A binder for this site on the DUF2007 domain-containing protein from Mesoaciditogaceae has to cover a largely helical surface where greasy side chains lie beside amides and acids. The chemical problem is to bury the former without stripping the latter of water and leaving them unpartnered. All structures and outcomes here come from computation, not measurement.

Target: MKEEWEVLNIFENETKAQIVKGFLNENGIEAKIRDSTVPYGGSAIFGSTGPKELLVKSEDLEEARSLINEINRE

Starting antibody Fv: VH: EVQLQQSGAELVRPGASVKLSCKASGYKDTKIVFHWVKQTPVHGLEWIGAIGLDKGKPVYNQKFKGKATLTADISSTTAYMELRSLTSEDSAVYFCISKKIPSYNNYWGQGTTLTVSS VL: DIVMTQSPSSLAVSAGEKVTLSCKSSQSFNYNNLIFLLLAWYQQKPGLSPTLLIYWVNNRASGVPDRFTGSGSGTDFTLTITSVQAEDLAVYYCKQAFGQITFGGGTKLEIK

Folding the sequences together gives this model.
């Protein structure tokens, strides 16, 4: 059984990453955030103010993607 | 109609453990998440953690890691919370909350009163 | 981490009055899209379990009367009751899910 963490999304800042993490947590999916080593939006912003990776376990990746895609945007 | 039935009031001694239960009825599938919340007069409502019925893997509030253990039984649609090494600070009303994934609606159980007394 | 501060801690008003309850976060939630802000309001009547009133800042839960309105952004969020009724006697809690779920301390609303 594979228990590795995979990148679900990269967000421009920690605030957006934390909101999506909170949504996943409310739906029973564990998530964690780390600093991105990949430039975001064509600009390199590194460290605590830069882009963030949101990670979920490999087994949760497809469900997490489905949840994010189903977020009500009106 | 979704209904949650929590286990009855508990009176326990310091140092013991207790396991609380929350049975859901009225759901049509197993895509359900259960949350647990502690209520005291001093601290109000505190989130303990959540567990998905299907996956059975919990997410915890850091404050309650080591104190609470969340489990779930898919066949009976029941969530459990075990509290260990009880002290008087653990005396509270404990609520379970369920929701269908990813719905915004949720349902609260009636609460279970835990009293830790020597 | 994030502290949610509710004010006032209690108040008493006459039926029919407009009431505004405050929930302030210790950290700003600066977004363009409020639909992703997981801020909610709960009502707990005496002797009962809490019930959801408002989800995602300003959306009424099913069955919640129009007199309840949520609003806010940044650090400041409000629950407004435009014409308080006797049945609105309760403690009101805000909840946020920025990273980890936290509740405010509650506001007790009494009807004179």
């Amino acid at each position: 059984m594979k228990e590795e963490w995979e990148v679900l999304n990269i967000f421009e800042n920690e605030t957006k990453a934390q909101i999506v993490k909170g949504f996943l947590n409310e739906n029973g999916i564990e998530a964690k955030i780390r600093d991105s080593t990949v430039p975001y939006g064509g600009s390199a912003i590194f460290g605590s103010t830069g882009p963030k990776e949101l990670l979920v376990k490999s087994e949760d990746l497809e469900e997490a993607r489905s949840l994010i895609n189903e977020i009500n945007r009106e | 109609e979704v209904q949650l039935q929590q286990s009855g009031a508990e009176l326990v001694r310091p140092g013991a453990s207790v396991k609380l239960s929350c049975k859901a009825s009225g759901y049509k599938d197993t895509k359900i998440v259960f949350h647990w919340v502690k209520q005291t007069p001093v601290h109000g409502l505190e989130w303990i953690g959540a567990i998905g019925l299907d996956k059975g893997k919990p997410v915890y509030n850091q404050k309650f890691k080591g104190k609470a253990t969340l489990t779930a039984d898919i066949s009976s649609t029941t969530a459990y919370m075990e509290l260990r090494s009880l002290t008087s600070e653990d005396s509270a009303v404990y609520f379970c909350i369920s929701k269908k994934i990813p719905s915004y609606n949720n349902y609260w159980g009636q609460g279970t009163t835990l009293t830790v007394s020597s | 981490d994030i502290v949610m501060t509710q004010s006032p801690s209690s108040l008493a008003v006459s039926a029919g009055e407009k009431v505004t309850l405050s929930c302030k976060s210790s950290q700003s939630f600066n977004y363009n899209n409020l639909i992703f802000l997981l801020l909610a309001w709960y009502q707990q009547k005496p002797g009962l379990s809490p019930t959801l009133l408002i989800y995602w800042v300003n959306n009424r839960a099913s069955g919640v009367p129009d007199r309840f309105t949520g609003s806010g952004s940044g650090t400041d969020f409000t629950l407004t009751i435009t014409s308080v009724q006797a049945e609105d006697l309760a403690v009101y809690y805000c909840k946020q899910a920025f990273g980890q779920i936290t509740f405010g301390g509650g506001t007790k609303l009494e009807i004179k």

Numbering is sequential along each chain. Binder residues are marked HC (heavy chain) or LC (light chain), and unmarked residues are the target's. Each candidate is built on and compared with the template, the best design so far.

HC Val33Leu, in CDR-H1, ranks lower than the starting template. Valine rests against Asn27, and leucine keeps that contact while reaching Gly28. The extra reach brings no benefit, perhaps because a compact side chain fits better where the helix ends.

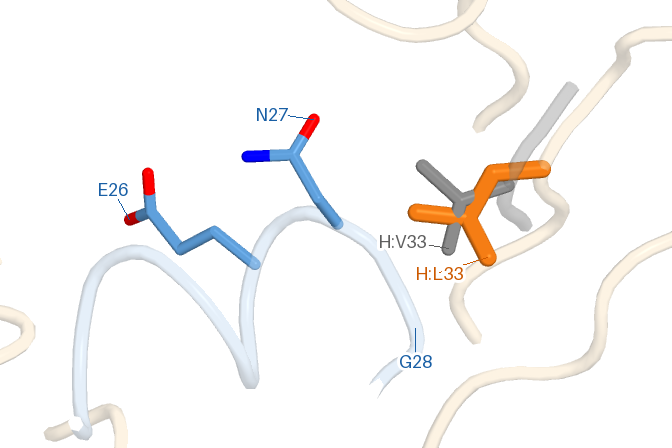
HC Val33Leu near target Glu26, Asn27 and Gly28, with the old side chain gray, the new one orange and the target blue. Dashes in these pictures mark polar contacts in a single prediction; the text follows the consensus of the predictions, so the two can differ.

With LC Leu38Met in CDR-L1, predicted binding is essentially unchanged. Leucine lies against Gly22 and Phe23, whereas methionine meets Ile19 and Phe23, and LC Tyr31 gains a hydrogen bond to Lys16. One hydrophobic side chain seems to serve as well as the other, and the template stays.

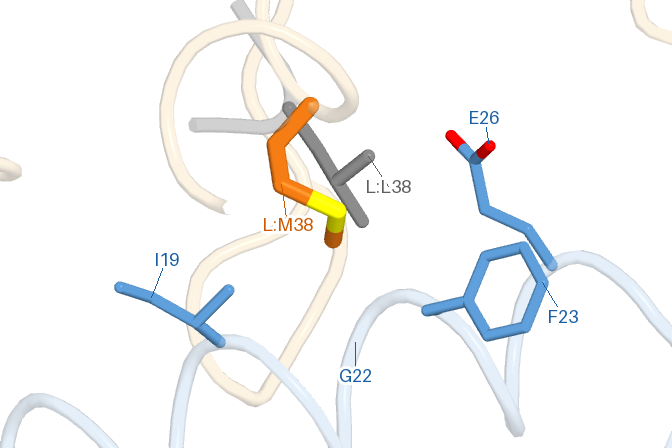
LC Leu38Met with target Ile19, Gly22, Phe23 and Glu26.

LC Phe36Leu, LC Leu38Arg and LC Ile101Ser together are expected to reduce affinity. The original residues cover Ile71, the Gly22–Phe23 patch and Glu26, respectively. The candidate has no reliable pose, so its contacts cannot be read. Losing hydrophobic cover or putting a charge beside Phe23 could be costly, but no single swap can be blamed.

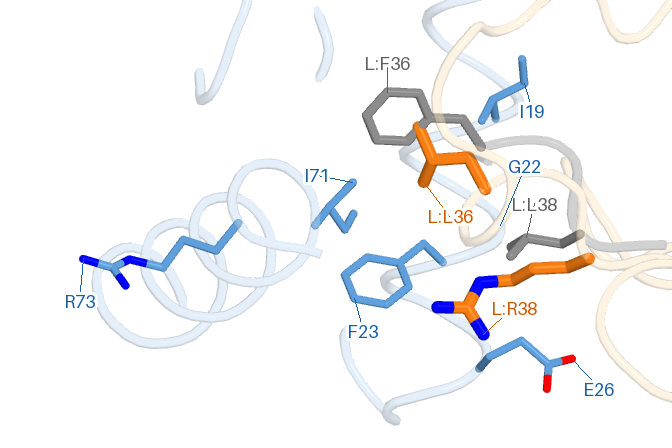
LC Leu38Arg and LC Phe36Leu with target Ile19, Gly22, Phe23, Glu26, Ile71 and Arg73.

HC Ala50Gln, in CDR-H2, scores far below the template. Alanine only grazes Asn25, and with glutamine the complex cannot be placed with confidence. There may be too little room for a longer side chain, though that remains a guess.

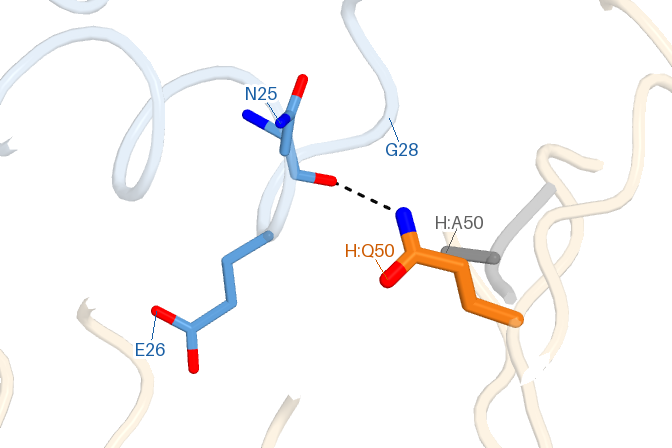
HC Ala50Gln near target Asn25, Glu26 and Gly28.

For LC Leu37Ile, in CDR-L1, predicted binding is weaker. Leucine just brushes Ile19, and the isoleucine candidate yields no dependable pose. So marginal a contact does not explain the drop.

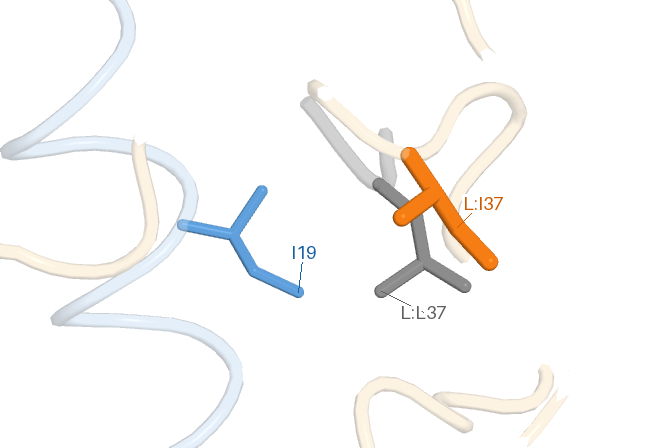
LC Leu37Ile beside target Ile19.

LC Tyr31Thr ranks higher and becomes the template. Tyrosine spreads across Thr15, Lys16 and Ile19, while threonine touches only Ile19, which LC Leu34 now contacts as well. Removing the ring may let CDR-L1 settle with aliphatic side chains against this hydrophobic part of the helix.

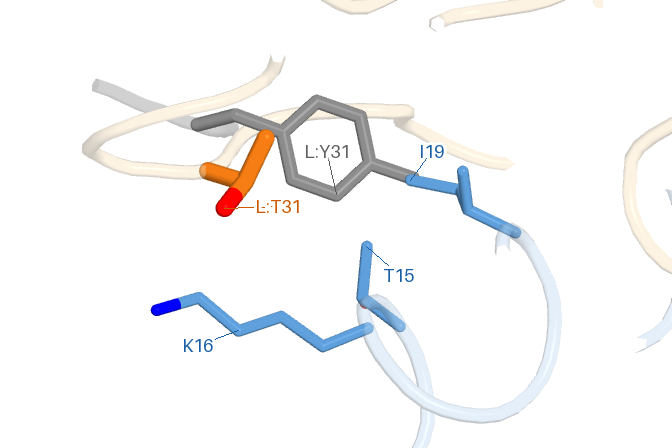
LC Tyr31Thr with target Thr15, Lys16 and Ile19.

HC Gly52Arg, in CDR-H2, is expected to enhance affinity and is carried forward. Glycine makes no lasting contact. Arginine lies along Gly28, hydrogen-bonds to the Asn27 backbone and forms a salt bridge with Glu63. HC Lys31 also pairs with Glu63, while HC Pro102 leaves Leu67. A long cation plausibly suits this spot because it can reach both a backbone carbonyl and a carboxylate.

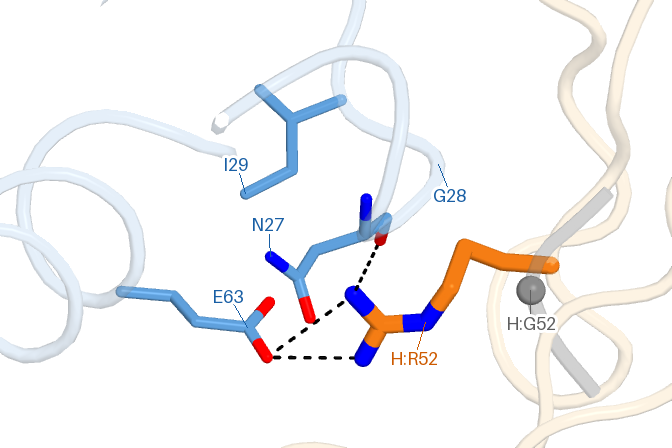
HC Gly52Arg with target Asn27, Gly28, Ile29 and Glu63.

LC Leu34Tyr scores below this template. Leucine sits on Lys16 and Ile19, but tyrosine contacts Phe11, Val20 and Asn72 instead. The new contacts apparently fail to repay the loss of the old fit.

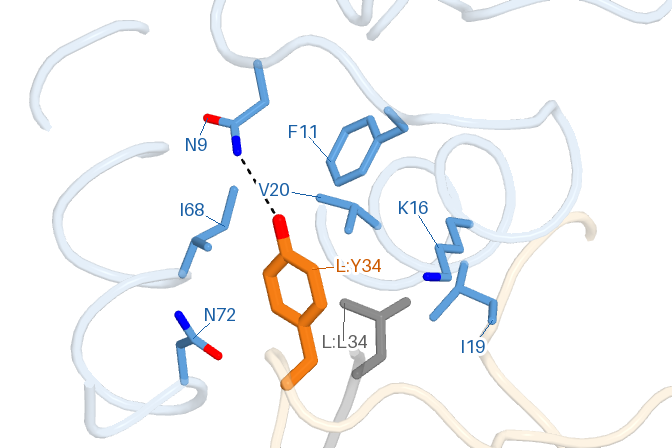
LC Leu34Tyr among target Phe11, Lys16, Ile19, Val20 and Asn72.

LC Ala97Tyr, in CDR-L3, leaves predicted binding about level and is not kept. Both residues lie against Gly22 and Glu26, and HC Lys99 picks up a salt bridge with Glu26. The ring appears to be accommodated without advantage.

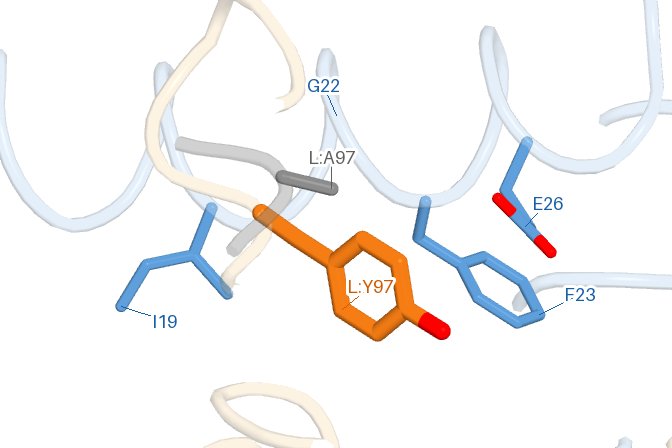
LC Ala97Tyr with target Ile19, Gly22, Phe23 and Glu26.

The candidate with LC Phe98Ile ranks alongside the template, which stays. Isoleucine retains phenylalanine's contacts with Gln18 and Ile19 but gives up Thr15. Elsewhere, HC Lys57 gains a salt bridge with Asp60, while light-chain packing on Lys16, Gly22 and Ile71 thins. These shifts may cancel, and an aromatic ring seems optional here.

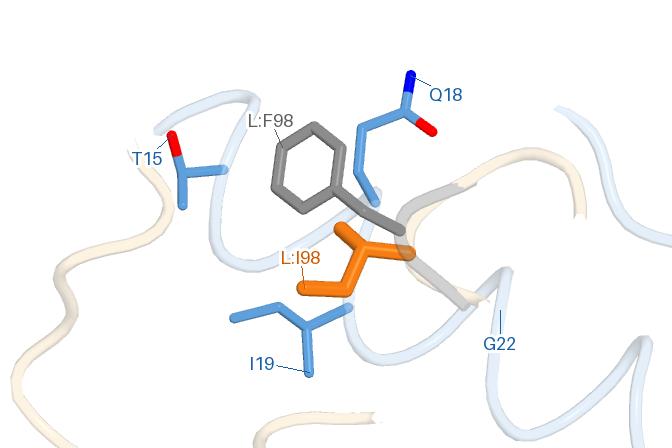
LC Phe98Ile with target Thr15, Gln18, Ile19 and Gly22.

When HC His35Arg, LC Ser28Gln and LC Phe36Val are combined, predicted binding is reduced. Each replacement keeps its predecessor's role: arginine packs against Glu26 and bonds to its backbone, glutamine skims Thr15, and valine touches Ile71. LC Gly99 loses its backbone hydrogen bond to Asn25, but the contacts neither clearly explain the drop nor single out a swap.

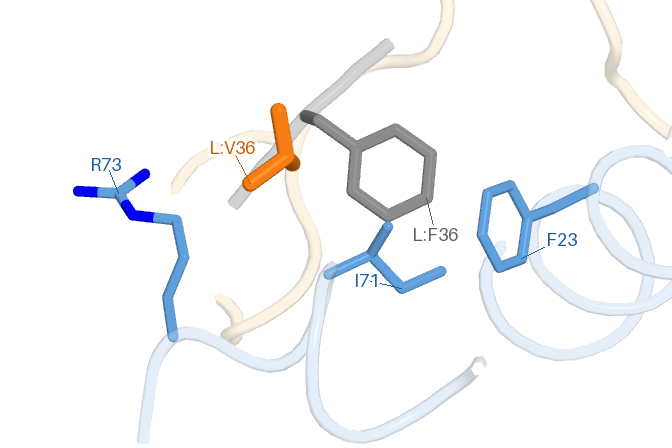
LC Phe36Val with target Phe23, Ile71 and Arg73.

LC Gly99Val, in CDR-L3, ranks far lower. Glycine uses its backbone to hydrogen-bond with the Gln18 backbone and with Asn25, whereas valine merely leans on Gln18. Its neighbours loosen too, LC Ala97 losing Gly22 and LC Phe98 losing Thr15 and Gln18. A branched side chain probably denies the loop the close approach that glycine allows.

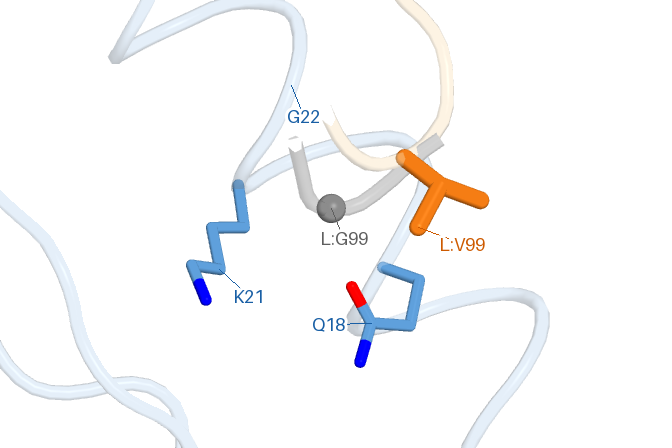
LC Gly99Val near target Gln18, Lys21 and Gly22.

After LC Lys95Asp, predicted binding is about the same, and the template is retained. Lysine's salt bridge with Glu26 disappears, aspartate finds no steady partner, and LC Ala97 also loses touch with Glu26. The bridge may contribute little once the cost of removing water from its charges is paid.

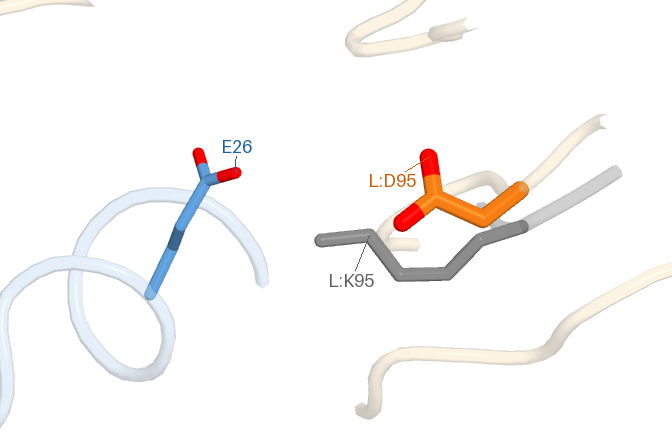
LC Lys95Asp near target Glu26.

LC Leu37Ile, now made on the template carrying LC Thr31 and HC Arg52, scores about even and is not adopted. Leucine's faint touch on Ile19 gives way to no persistent contact. The earlier penalty may therefore depend on the surrounding design, and neither test favors isoleucine.

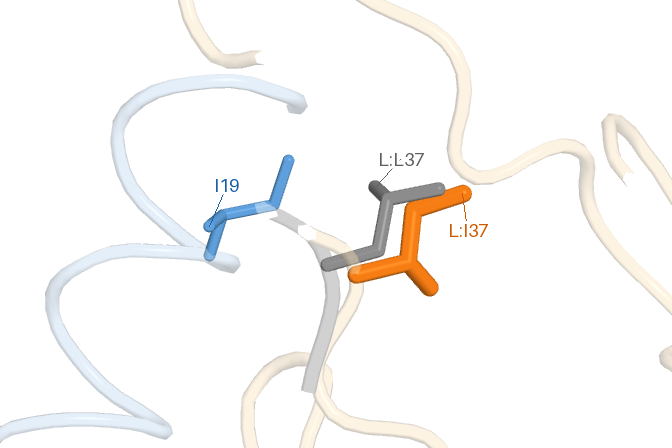
LC Leu37Ile near target Ile19.

HC Lys31Arg, in CDR-H1, is expected to reduce affinity. Either residue forms a salt bridge with Glu63, but in the arginine candidate LC Leu34 loses Lys16 and LC Ala97 loses Gly22. Both losses also occur with LC Phe98Ile at no net cost, so they are an uncertain explanation.

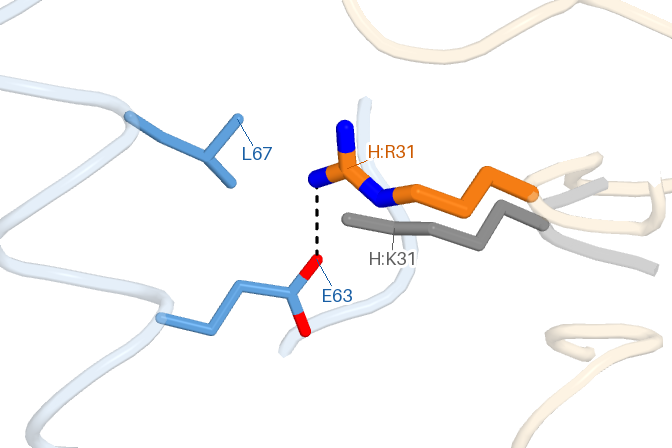
HC Lys31Arg with target Glu63 and Leu67.

Predicted binding is weaker with HC Lys99Thr, in CDR-H3. Lysine hydrogen-bonds to Asn27, while threonine makes no stable contact. It is probably too short to reach, leaving the amide without that donor.

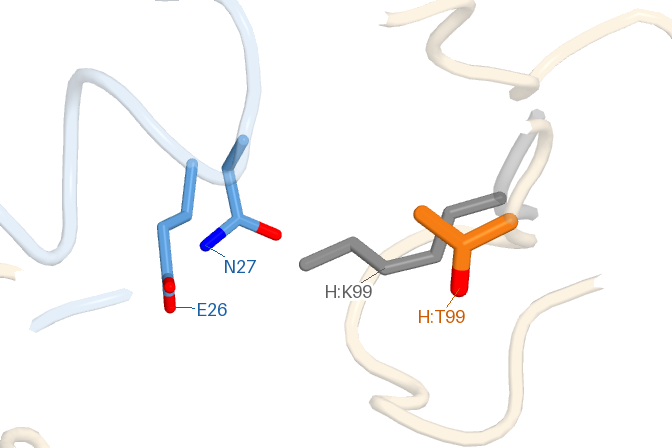
HC Lys99Thr near target Glu26 and Asn27.

HC Asp54His, HC Asn105Pro and LC Asn32Ser together score above the template and replace it. None of the original residues holds a steady contact. Histidine now hydrogen-bonds to Glu63, serine lightly touches Thr15, Lys16 and Ile19, and proline stays clear of the target. HC Arg52 shifts its backbone hydrogen bond from Asn27 to Gly28, packs against Ile29 and adds a salt bridge with Asp60. Meanwhile, HC Lys31 and HC Lys55 lose their bridges to Glu63 and Asp60, respectively. Replacing an acid with a donor beside this acidic patch is a plausible gain, but the credit cannot be divided among the swaps.

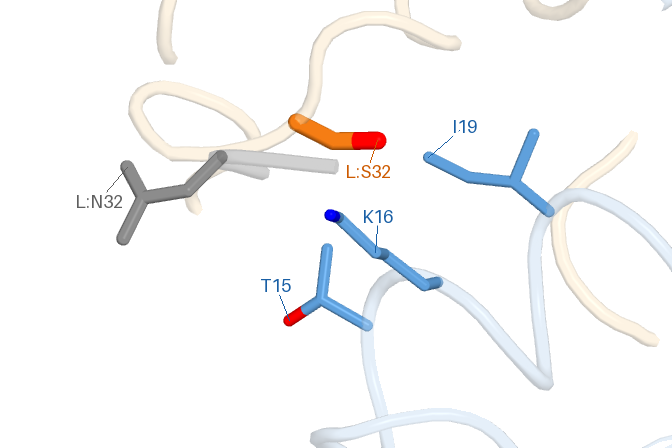
LC Asn32Ser with target Thr15, Lys16 and Ile19, the old binder laid onto the new pose.

The best design overall carries HC Gly52Arg, HC Asp54His, HC Asn105Pro, LC Tyr31Thr and LC Asn32Ser. It ranks far higher than the start, and its predicted interface is moderately confident.

Final design: VH: EVQLQQSGAELVRPGASVKLSCKASGYKDTKIVFHWVKQTPVHGLEWIGAIRLHKGKPVYNQKFKGKATLTADISSTTAYMELRSLTSEDSAVYFCISKKIPSYPNYWGQGTTLTVSS VL: DIVMTQSPSSLAVSAGEKVTLSCKSSQSFNTSNLIFLLLAWYQQKPGLSPTLLIYWVNNRASGVPDRFTGSGSGTDFTLTITSVQAEDLAVYYCKQAFGQITFGGGTKLEIK

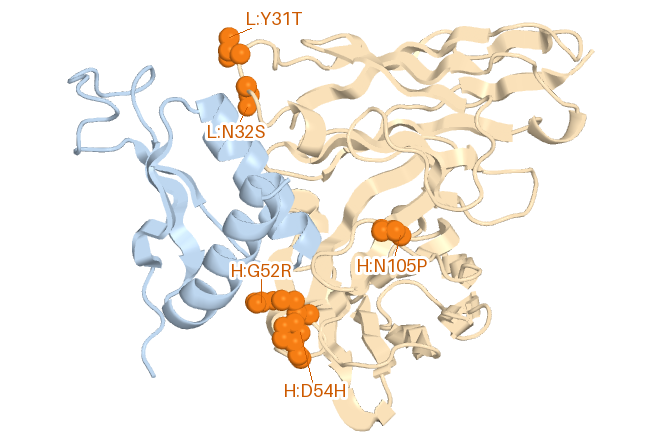
The whole final complex, with the target pale blue, the binder pale orange and side chains that differ from the start as orange spheres.

For this target, the predictions favor cations and hydrogen-bond donors in CDR-H2, facing Glu59, Asp60 and Glu63. HC Arg52 has the clearest support, with HC His54, HC Lys55 and HC Lys57 alongside it. Near Asn27 they favor compact HC Val33 and a long donor, HC Lys99. Glu26 is enclosed by HC His35, LC Ala97 and LC Ile101, although its salt bridge with LC Lys95 appears dispensable.

Around Ile19 and Phe23, the predictions favor modestly sized side chains: threonine at LC 31 and leucine at LC 34, 37 and 38, with methionine tolerated at LC 38. Phenylalanine or isoleucine serves at LC 98, while LC 99 is best left as glycine, its backbone against Gln18. The changes to avoid are added bulk at LC Gly99 and HC Ala50 above all, followed by tyrosine at LC 31 or 34, a short side chain at HC 99 and arginine at HC 31.